Scientist: The target is a bacterial methionine--tRNA ligase, possibly just one domain of it. The site is mostly strands, with some loop residues, and our binder is a nanobody.

Target sequence: MKPLITYDDFAKLDIRVGTVINCEEKEGSEKLLRLTVDFGEHGMRNILSGIKKWYKPSDLIGKQFVFVFNLAPRKMMGEESEGMILAAEGKKPQPLKPKSKVPPGAPIL

Starting nanobody: QVQLVESGGGLVQAEGSLRLSCLVSGDTSNINVIGWYRQAPGKQREFVARIEKDGTTKYADSVRGRFTISKDNSKKTLYLQMGSLQPEDTAVYYCRLFAKGSYWGQGTQVTVSS

A model of the two together, with the target as the first chain:
């Protein structure tokens, strides 16, 4: 179990809803999908996610999910990833979604 | 492989205008989105404007009505027409393209004096 944090610690996270406007399989990867994600007035991000085993691009395109927006960029197989999709852990990871459609870039409180 | 080269930056007085260009070279057949970002001193890089594959344009609220994004496919050039410039528009302006991955240009400086 992770230790307790303060509200100030939580407030350091920038978590936002993004709309996946394109999705492709990462060339040469068994694990990675490339997401082109619209965050509205905050622009677009290139985000890599290791969910290829369970999801194909058509499962994600046009849909909204929840992302960590201020994660420092990371290189994954030589390509920069600018955020992270949040998903419930399990046999098949379940990307988190807003209950109904919201403006791209909507913050999560 | 794609390369982006910005030009057209410079010093301009407040209320003035500038036109930025971004020359795109390499494989342009799979462009999903192309646009402009900017970074002012001491600030994070922020979205300015984009053109999506279907021709849809989008703008940040701070520039809507003052800036116009366009492209000339025959010249492989993206443009940003900037009008009614204010000192807060001072920044390095970057072209960014989304295809297989994303690509940044090196940036062009725009300085708006009062």
């Amino acid at each position: 179990m992770k230790p307790l944090i303060t509200y100030d610690d939580f407030a350091k996270l920038d978590i936002r809803v993004g709309t996946v406007i394109n999705c492709e399989e990462k060339e040469g990867s068994e694990k990675l999908l490339r997401l082109t994600v619209d965050f509205g007035e905050h622009g677009m991000r290139n985000i890599l996610s290791g969910i290829k085993k369970w999801y194909k691009p058509s499962d994600l395109i046009g849909k909204q999910f929840v992302f960590v927006f201020n994660l420092a960029p990371r290189k994954m197989m030589g390509e920069e990833s600018e955020g992270m999709i949040l998903a419930a852990e399990g046999k098949k990871p379940q990307p988190l979604k807003p209950k109904s459609k919201v403006p791209p870039g909507a913050p999560i409180l | 492989q794609v390369q982006l080269v910005e030009s057209g930056g410079g010093l301009v007085q407040a209320e003035g205008s500038l036109r930025l260009s971004c020359l795109v070279s390499g494989d342009t057949s799979n462009i999903n989105v192309i646009g402009w970002y900017r970074q002012a001193p001491g600030k994070q890089r922020e979205f300015v404007a984009r053109i999506e594959k279907d021709g849809t344009t989008k703008y940040a609220d701070s520039v809507r009505g003052r800036f116009t994004i366009s492209k000339d496919n025959s010249k492989k050039t993206l443009y940003l027409q900037m009008g009614s410039l204010q000192p807060e528009d001072t920044a390095v302006y970057y072209c960014r393209l989304f295809a297989k991955g994303s690509y940044w240009g090196q940036g062009t400086q725009v300085t708006v004096s009062s």

Numbering is sequential along each chain. How do they meet?

Colleague: All structures and binding outcomes here are computed estimates, not measurements. The binder's Val33, Arg50 and Phe98 surround target Met44, and its Tyr37 hydrogen-bonds to that residue's backbone. Binder Phe47 lies against target Glu41, His42 and Gly43. This design is our initial baseline, and every edit is to the binder.

Scientist: In CDR3, Arg96 forms a salt bridge with target Glu82 and a hydrogen bond to the Met44 backbone. How does R96Y bind compared with the baseline?

Colleague: Far more weakly, by prediction. Tyrosine keeps the hydrogen bond and packs against target Gly43 and Met44, but the salt bridge goes, the pose shifts and binder Tyr37 loses its hydrogen bond. The positive charge probably helps position the nanobody.

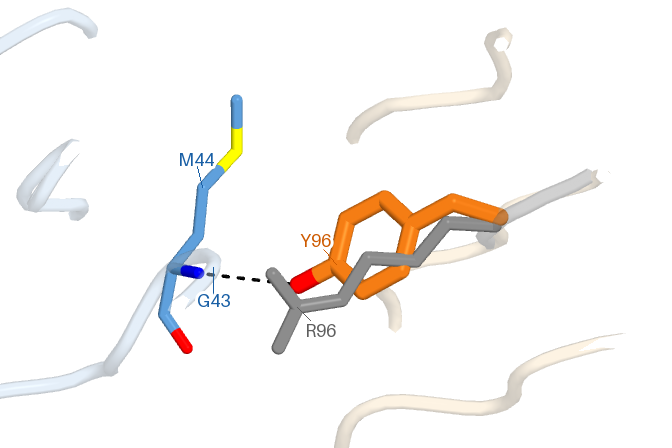
R96Y beside target Gly43 and Met44, with the old side chain gray, the new one orange and target residues blue. The close-ups each come from a single predicted structure, whose polar contacts are dashed; the text goes by what most predictions agree on, which may be fewer bonds.

Scientist: Ser102, also in CDR3, grazes target Asn46. What is expected of S102Y?

Colleague: Probably greatly diminished binding. No reliable pose emerges, so I can only suggest that the ring is too bulky there.

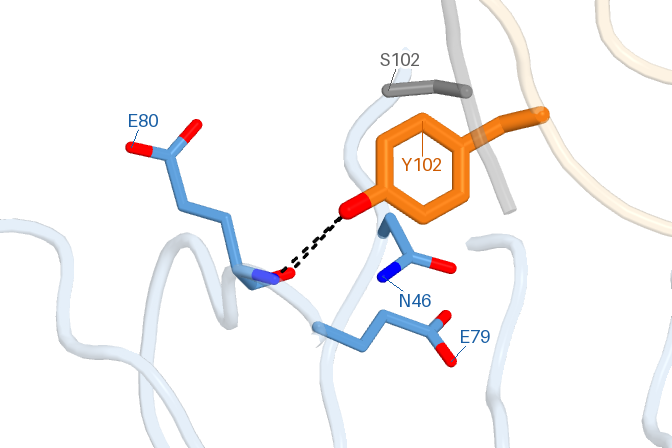
S102Y with target Asn46, Glu79 and Glu80.

Scientist: V33F/R96I/F98V changes CDR1's contact with target Met44, the bridge to Glu82, and the ring resting on Thr36, Met44, Arg45 and Asn46. What happens to complex formation?

Colleague: It is predicted to be strongly disfavoured, with no dependable pose. A charge and a broad contact go together, so the blame cannot be divided.

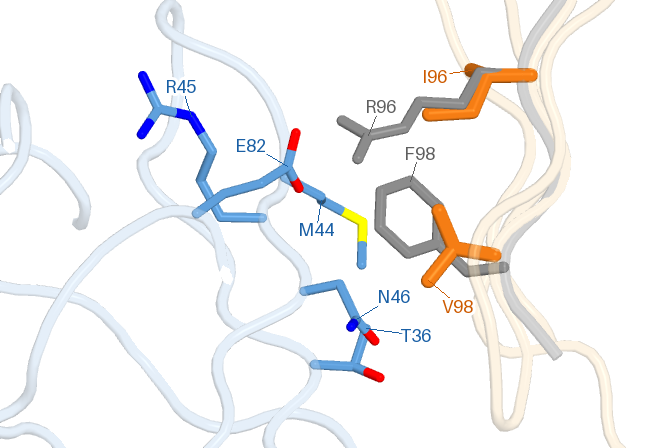
F98V and R96I overlaid on the baseline pose, with target Thr36, Met44, Arg45, Asn46 and Glu82.

Scientist: Is F98V alone, replacing that same ring, tighter or looser?

Colleague: Much looser in the prediction, again without a credible pose. Valine is hydrophobic too, but probably too short to span the strand surface that phenylalanine covers.

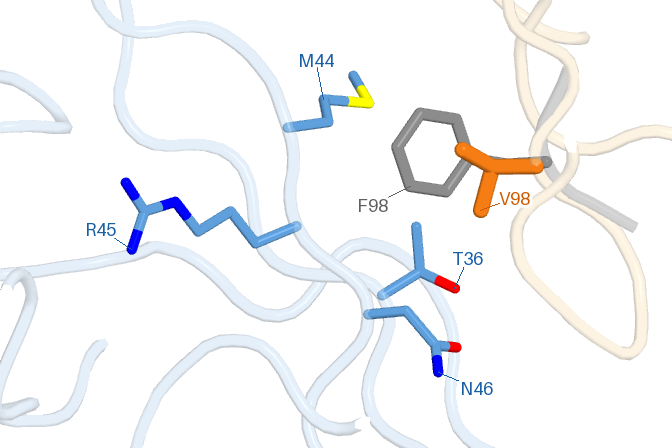
F98V with target Thr36, Met44, Arg45 and Asn46.

Scientist: CDR1's Asn32 skims target Asn22 and Glu24. Does N32L/R96K/S102K, which also alters the Glu82 and Asn46 contacts, stick better?

Colleague: No, predicted binding is far worse and the placement uncertain. Lysine keeps the charge at 96 but lacks arginine's reach and forked tip; whether that or another edit matters is unresolved.

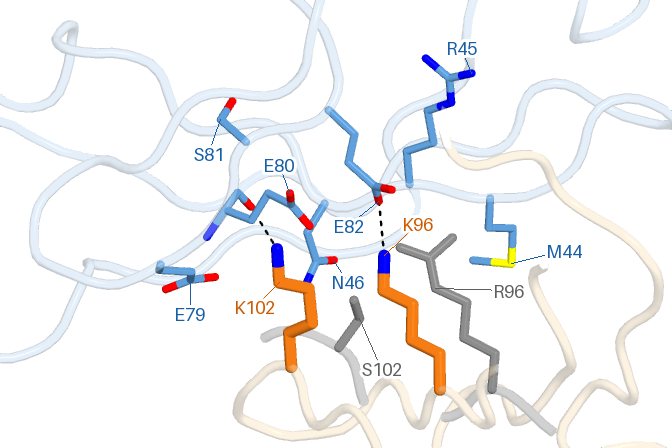
R96K and S102K near target Met44, Asn46 and Glu82.

Scientist: N32T/F98S/S102G shrinks the residues by target Asn22, Met44 and Asn46. How does this mutant compare?

Colleague: It is modelled as binding far more weakly, with no settled pose. Losing the ring could be enough, judging from F98V, though the other edits may contribute.

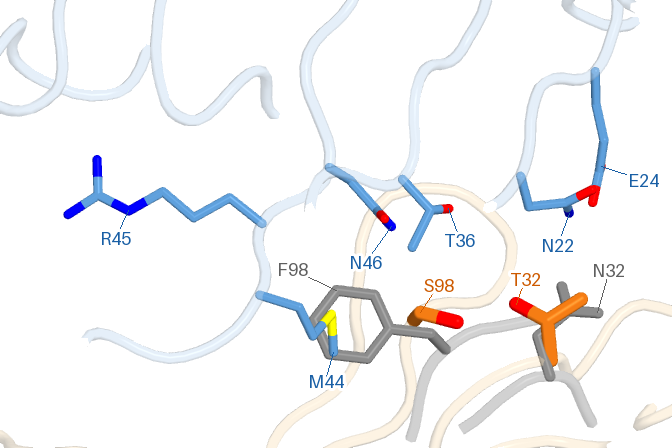
F98S and N32T near target Asn22, Thr36 and Met44.

Scientist: CDR2's Arg50 forms a salt bridge with target Asp38 and, like Val33 and Phe98, packs against Met44. What should we expect from V33A/R50P/F98S?

Colleague: Probably much poorer binding; no trustworthy pose appears. The edits together strip much of the cover from target Met44, and proline may distort the binder's strand.

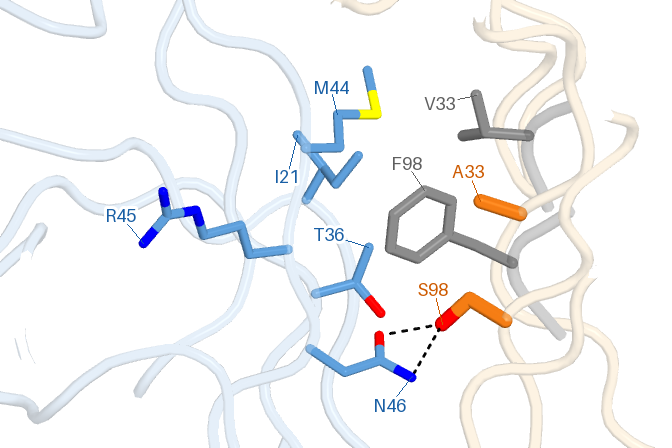
F98S and V33A near target Ile21, Thr36 and Met44.

Scientist: Gly101 in CDR3 brushes target Arg34, Asn46 and Glu79. How does R50N/F98M/G101L, which also replaces the Asp38 partner and the ring, affect complex formation?

Colleague: It is predicted to be disfavoured. Binder Met98 packs on target Met44, Arg45 and Asn46 but misses Thr36, while Leu101 adds little. Asn50 loses the salt bridge, and binder Lys58 pairs with target Asp38 instead, apparently without making up for the combined losses.

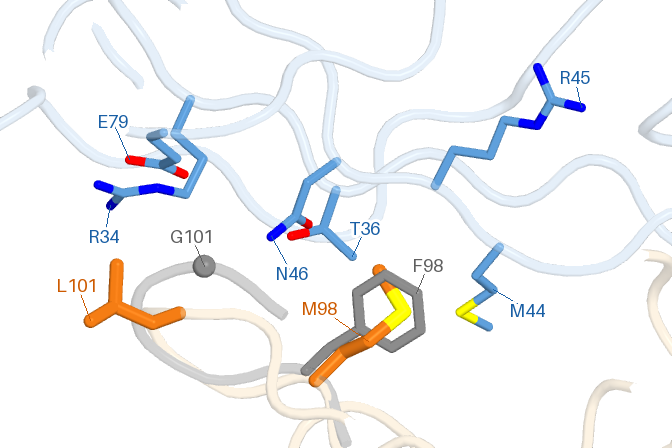
F98M and G101L near target Arg34, Thr36, Met44 and Asn46.

Scientist: Ala99 just reaches target Glu24. With its CDR3 neighbours facing Glu82 and Met44 changed too, is R96K/F98Y/A99V tighter or looser?

Colleague: Far looser, as computed, with no convincing pose. The edits look conservative, yet the combination fails to preserve the interface, and nothing singles out a cause.

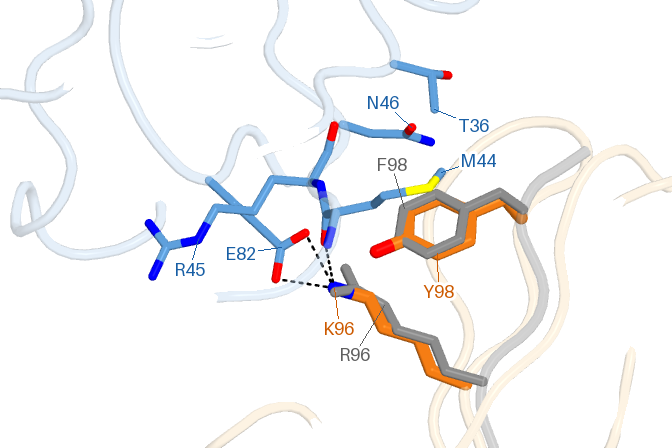
F98Y and R96K near target Thr36, Met44 and Glu82.

Scientist: Ile31 in CDR1 has no steady contact, Asn32 skims target Asn22 and Glu24, and CDR2's Lys58 grazes Asp38. Does I31L/N32L/K58S stick better?

Colleague: Yes, predicted binding improves, and this becomes the baseline. Binder Leu32 packs against target Asn22 and Thr36, while Leu31 and Ser58 make no steady contact. Binder Lys100 gains packing on target Glu24, though Phe98 loses it on Asn46. Leucine covering the strand surface is a plausible reason, but it is not isolated.

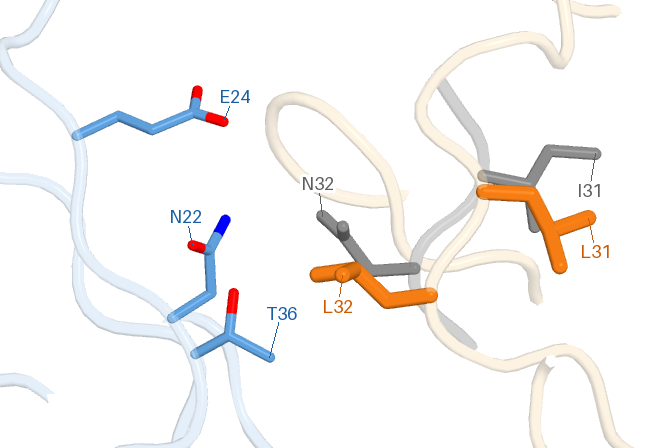
N32L and I31L with target Asn22, Glu24 and Thr36.

Scientist: Phe98 now rests on target Thr36, Met44 and Arg45. How does F98L bind relative to this baseline?

Colleague: Far more weakly, the prediction says, and no clear pose forms. Even a larger aliphatic residue than valine falls short, suggesting that the broad, flat ring matters.

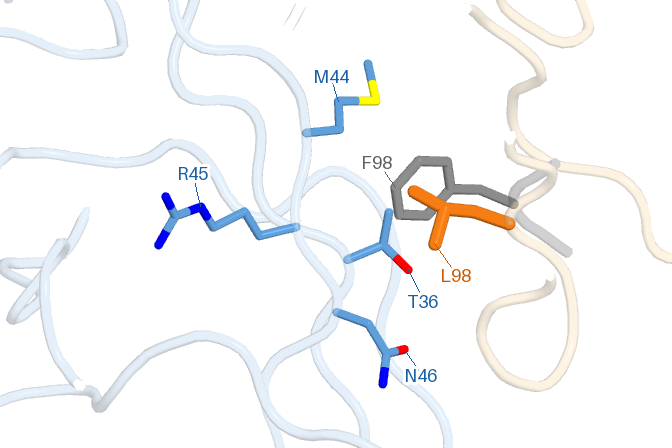
F98L with target Thr36, Met44, Arg45 and Asn46.

Scientist: Glu52 in CDR2 lightly touches target Met44. What is the outlook for E52P/R96W/F98I, which also replaces the Glu82 partner and that ring?

Colleague: Probably sharply diminished binding, without a reliable pose. Substitutions at 96 and 98 were each costly alone, so this says little about proline at 52.

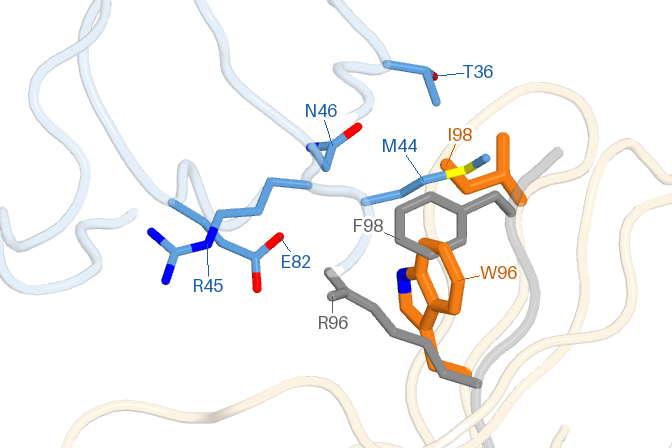
F98I and R96W near target Thr36, Met44 and Glu82.

Scientist: What does G101R do to complex formation, given glycine's faint contacts with target Arg34, Asn46 and Glu79?

Colleague: It is predicted to be favoured, and the edit joins the baseline. Binder Arg101 packs against target Arg34 despite their like charges; arginines can stack their flat tips. Binder Lys100 and Ser102 gain backbone hydrogen bonds to target Arg34 and Asn46, respectively, and Phe98 regains Asn46, though Leu32 leaves Thr36. Replacing flexible glycine may help seat CDR3.

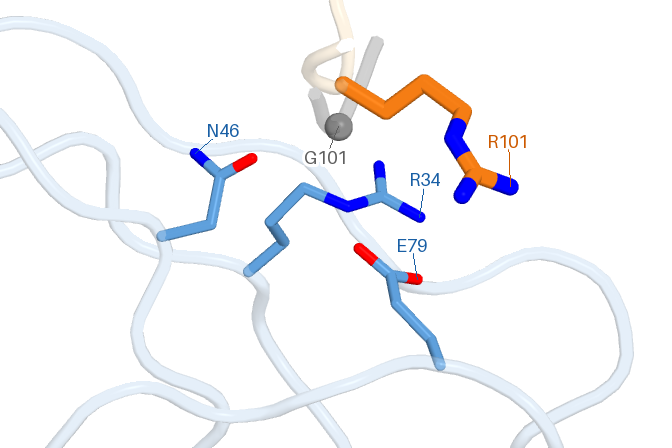
G101R with target Arg34, Asn46 and Glu79.

Scientist: Lys100 now packs on target Glu24 and bonds to Arg34. Is R50K/F98A/K100R, also changing the Asp38 bridge and the ring over Met44, tighter or looser?

Colleague: Much looser by prediction, with the pose undetermined. The charges are preserved, so removing the ring is my main suspect, though the other swaps are not cleared.

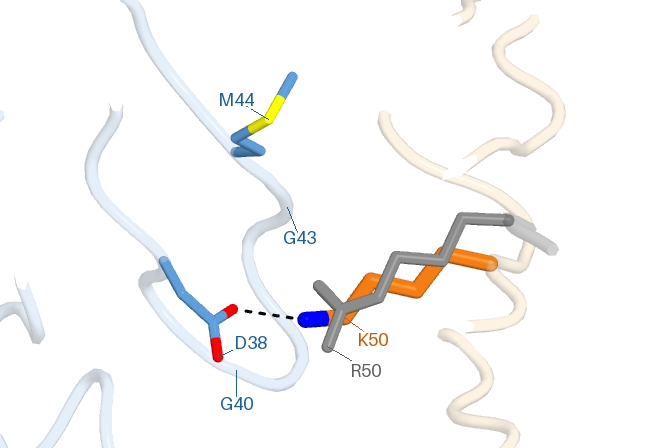
R50K with target Asp38, Gly40, Gly43 and Met44.

Scientist: Ser102 now hydrogen-bonds to target Asn46. Does R50N/F98M/S102G, again replacing the Asp38 partner and the ring, stick better?

Colleague: No, modelled binding is far worse. The salt bridge goes, binder Met98 packs only on target Met44 and Arg45, and Gly102 merely grazes Asn46. Binder Leu32 and Glu52 gain packing, which seems a poor exchange for those polar bonds.

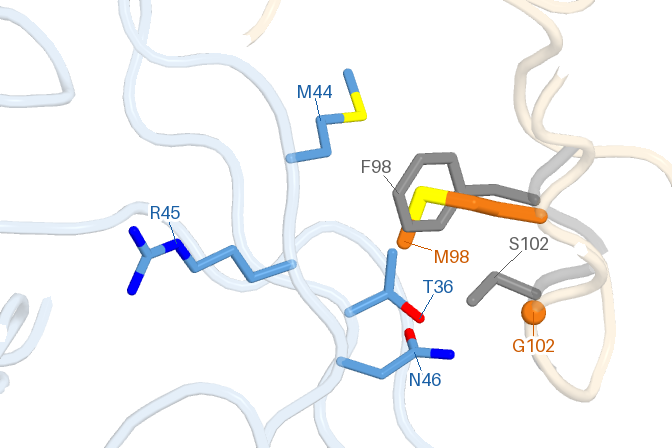
F98M and S102G with target Thr36, Met44, Arg45 and Asn46.

Scientist: K100R/R101P/S102D rewrites the CDR3 stretch against target Glu24, Arg34 and Asn46. How does it compare?

Colleague: It is expected to bind far more weakly, and no firm pose emerges. Proline restricts the backbone and could disrupt the neighbouring hydrogen bonds, but the edits cannot be separated.

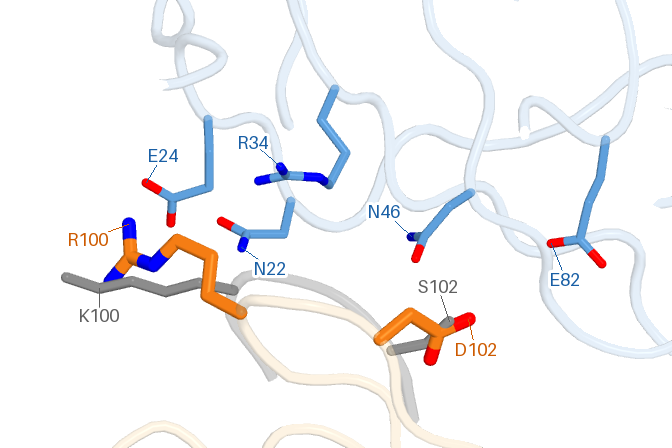
K100R and S102D overlaid on the baseline pose, near target Glu24, Arg34 and Asn46.

Scientist: Leu32 packs on target Asn22 and Val33 on Met44, while Glu52 has no steady contact. What do you expect from L32I/V33A/E52F?

Colleague: Probably improved binding, so these edits are kept. Binder Ile32 and Ala33 retain those contacts, Phe52 packs against target Met44, and Arg50 adds packing on Gly43. A ring should suit methionine's nonpolar side chain better than a carboxylate, and alanine may make room, though no edit can take sole credit.

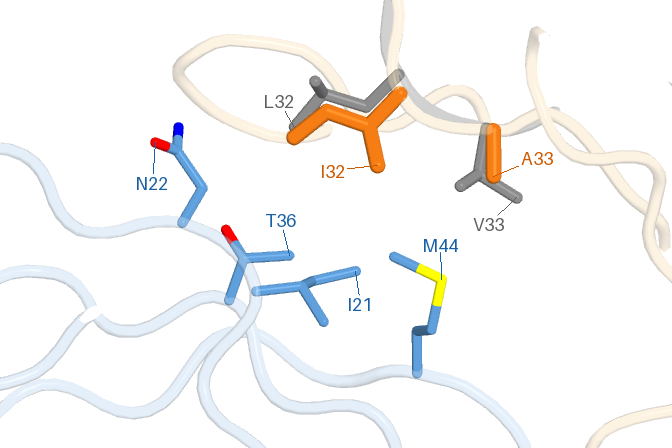
L32I and V33A with target Ile21, Asn22, Thr36 and Met44.

Scientist: Which design is best overall?

Colleague: That mutant, carrying I31L/N32I/V33A/E52F/K58S/G101R relative to the start. It is predicted to bind far better than the original, with a confidently modelled interface.

Final nanobody: QVQLVESGGGLVQAEGSLRLSCLVSGDTSNLIAIGWYRQAPGKQREFVARIFKDGTTSYADSVRGRFTISKDNSKKTLYLQMGSLQPEDTAVYYCRLFAKRSYWGQGTQVTVSS

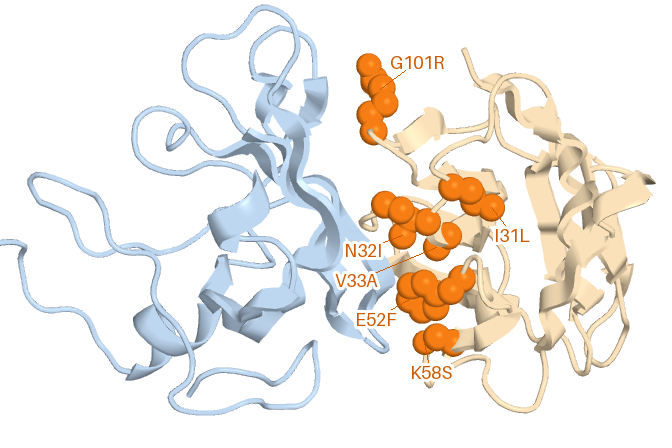
The final complex, with the target pale blue, the binder pale orange and changed side chains as orange spheres.

Scientist: So what does this target want from a binder?

Colleague: The predictions favour nonpolar cover around target Met44: phenylalanine at binder position 98, and Phe52 with a small Ala33 alongside a hydrophobic residue at 32 against target Asn22. In the framework, Tyr37 bonds to the target's Met44 backbone and Phe47 covers Glu41 through Gly43.

Around that centre, they favour positive residues facing the target's acids. Binder Arg96 pairs with Glu82 and Arg50 with Asp38, while framework Arg45 and Arg64 reach Glu80 and Glu41. In CDR3, Lys100, Arg101 and a small, polar Ser102 fit against target Glu24, Arg34 and Asn46.

Avoid trading the ring at 98 for an aliphatic side chain, or putting tyrosine at 96 or 102. Replacing Arg50 and introducing prolines also look unfavourable, though those edits only appear in combinations.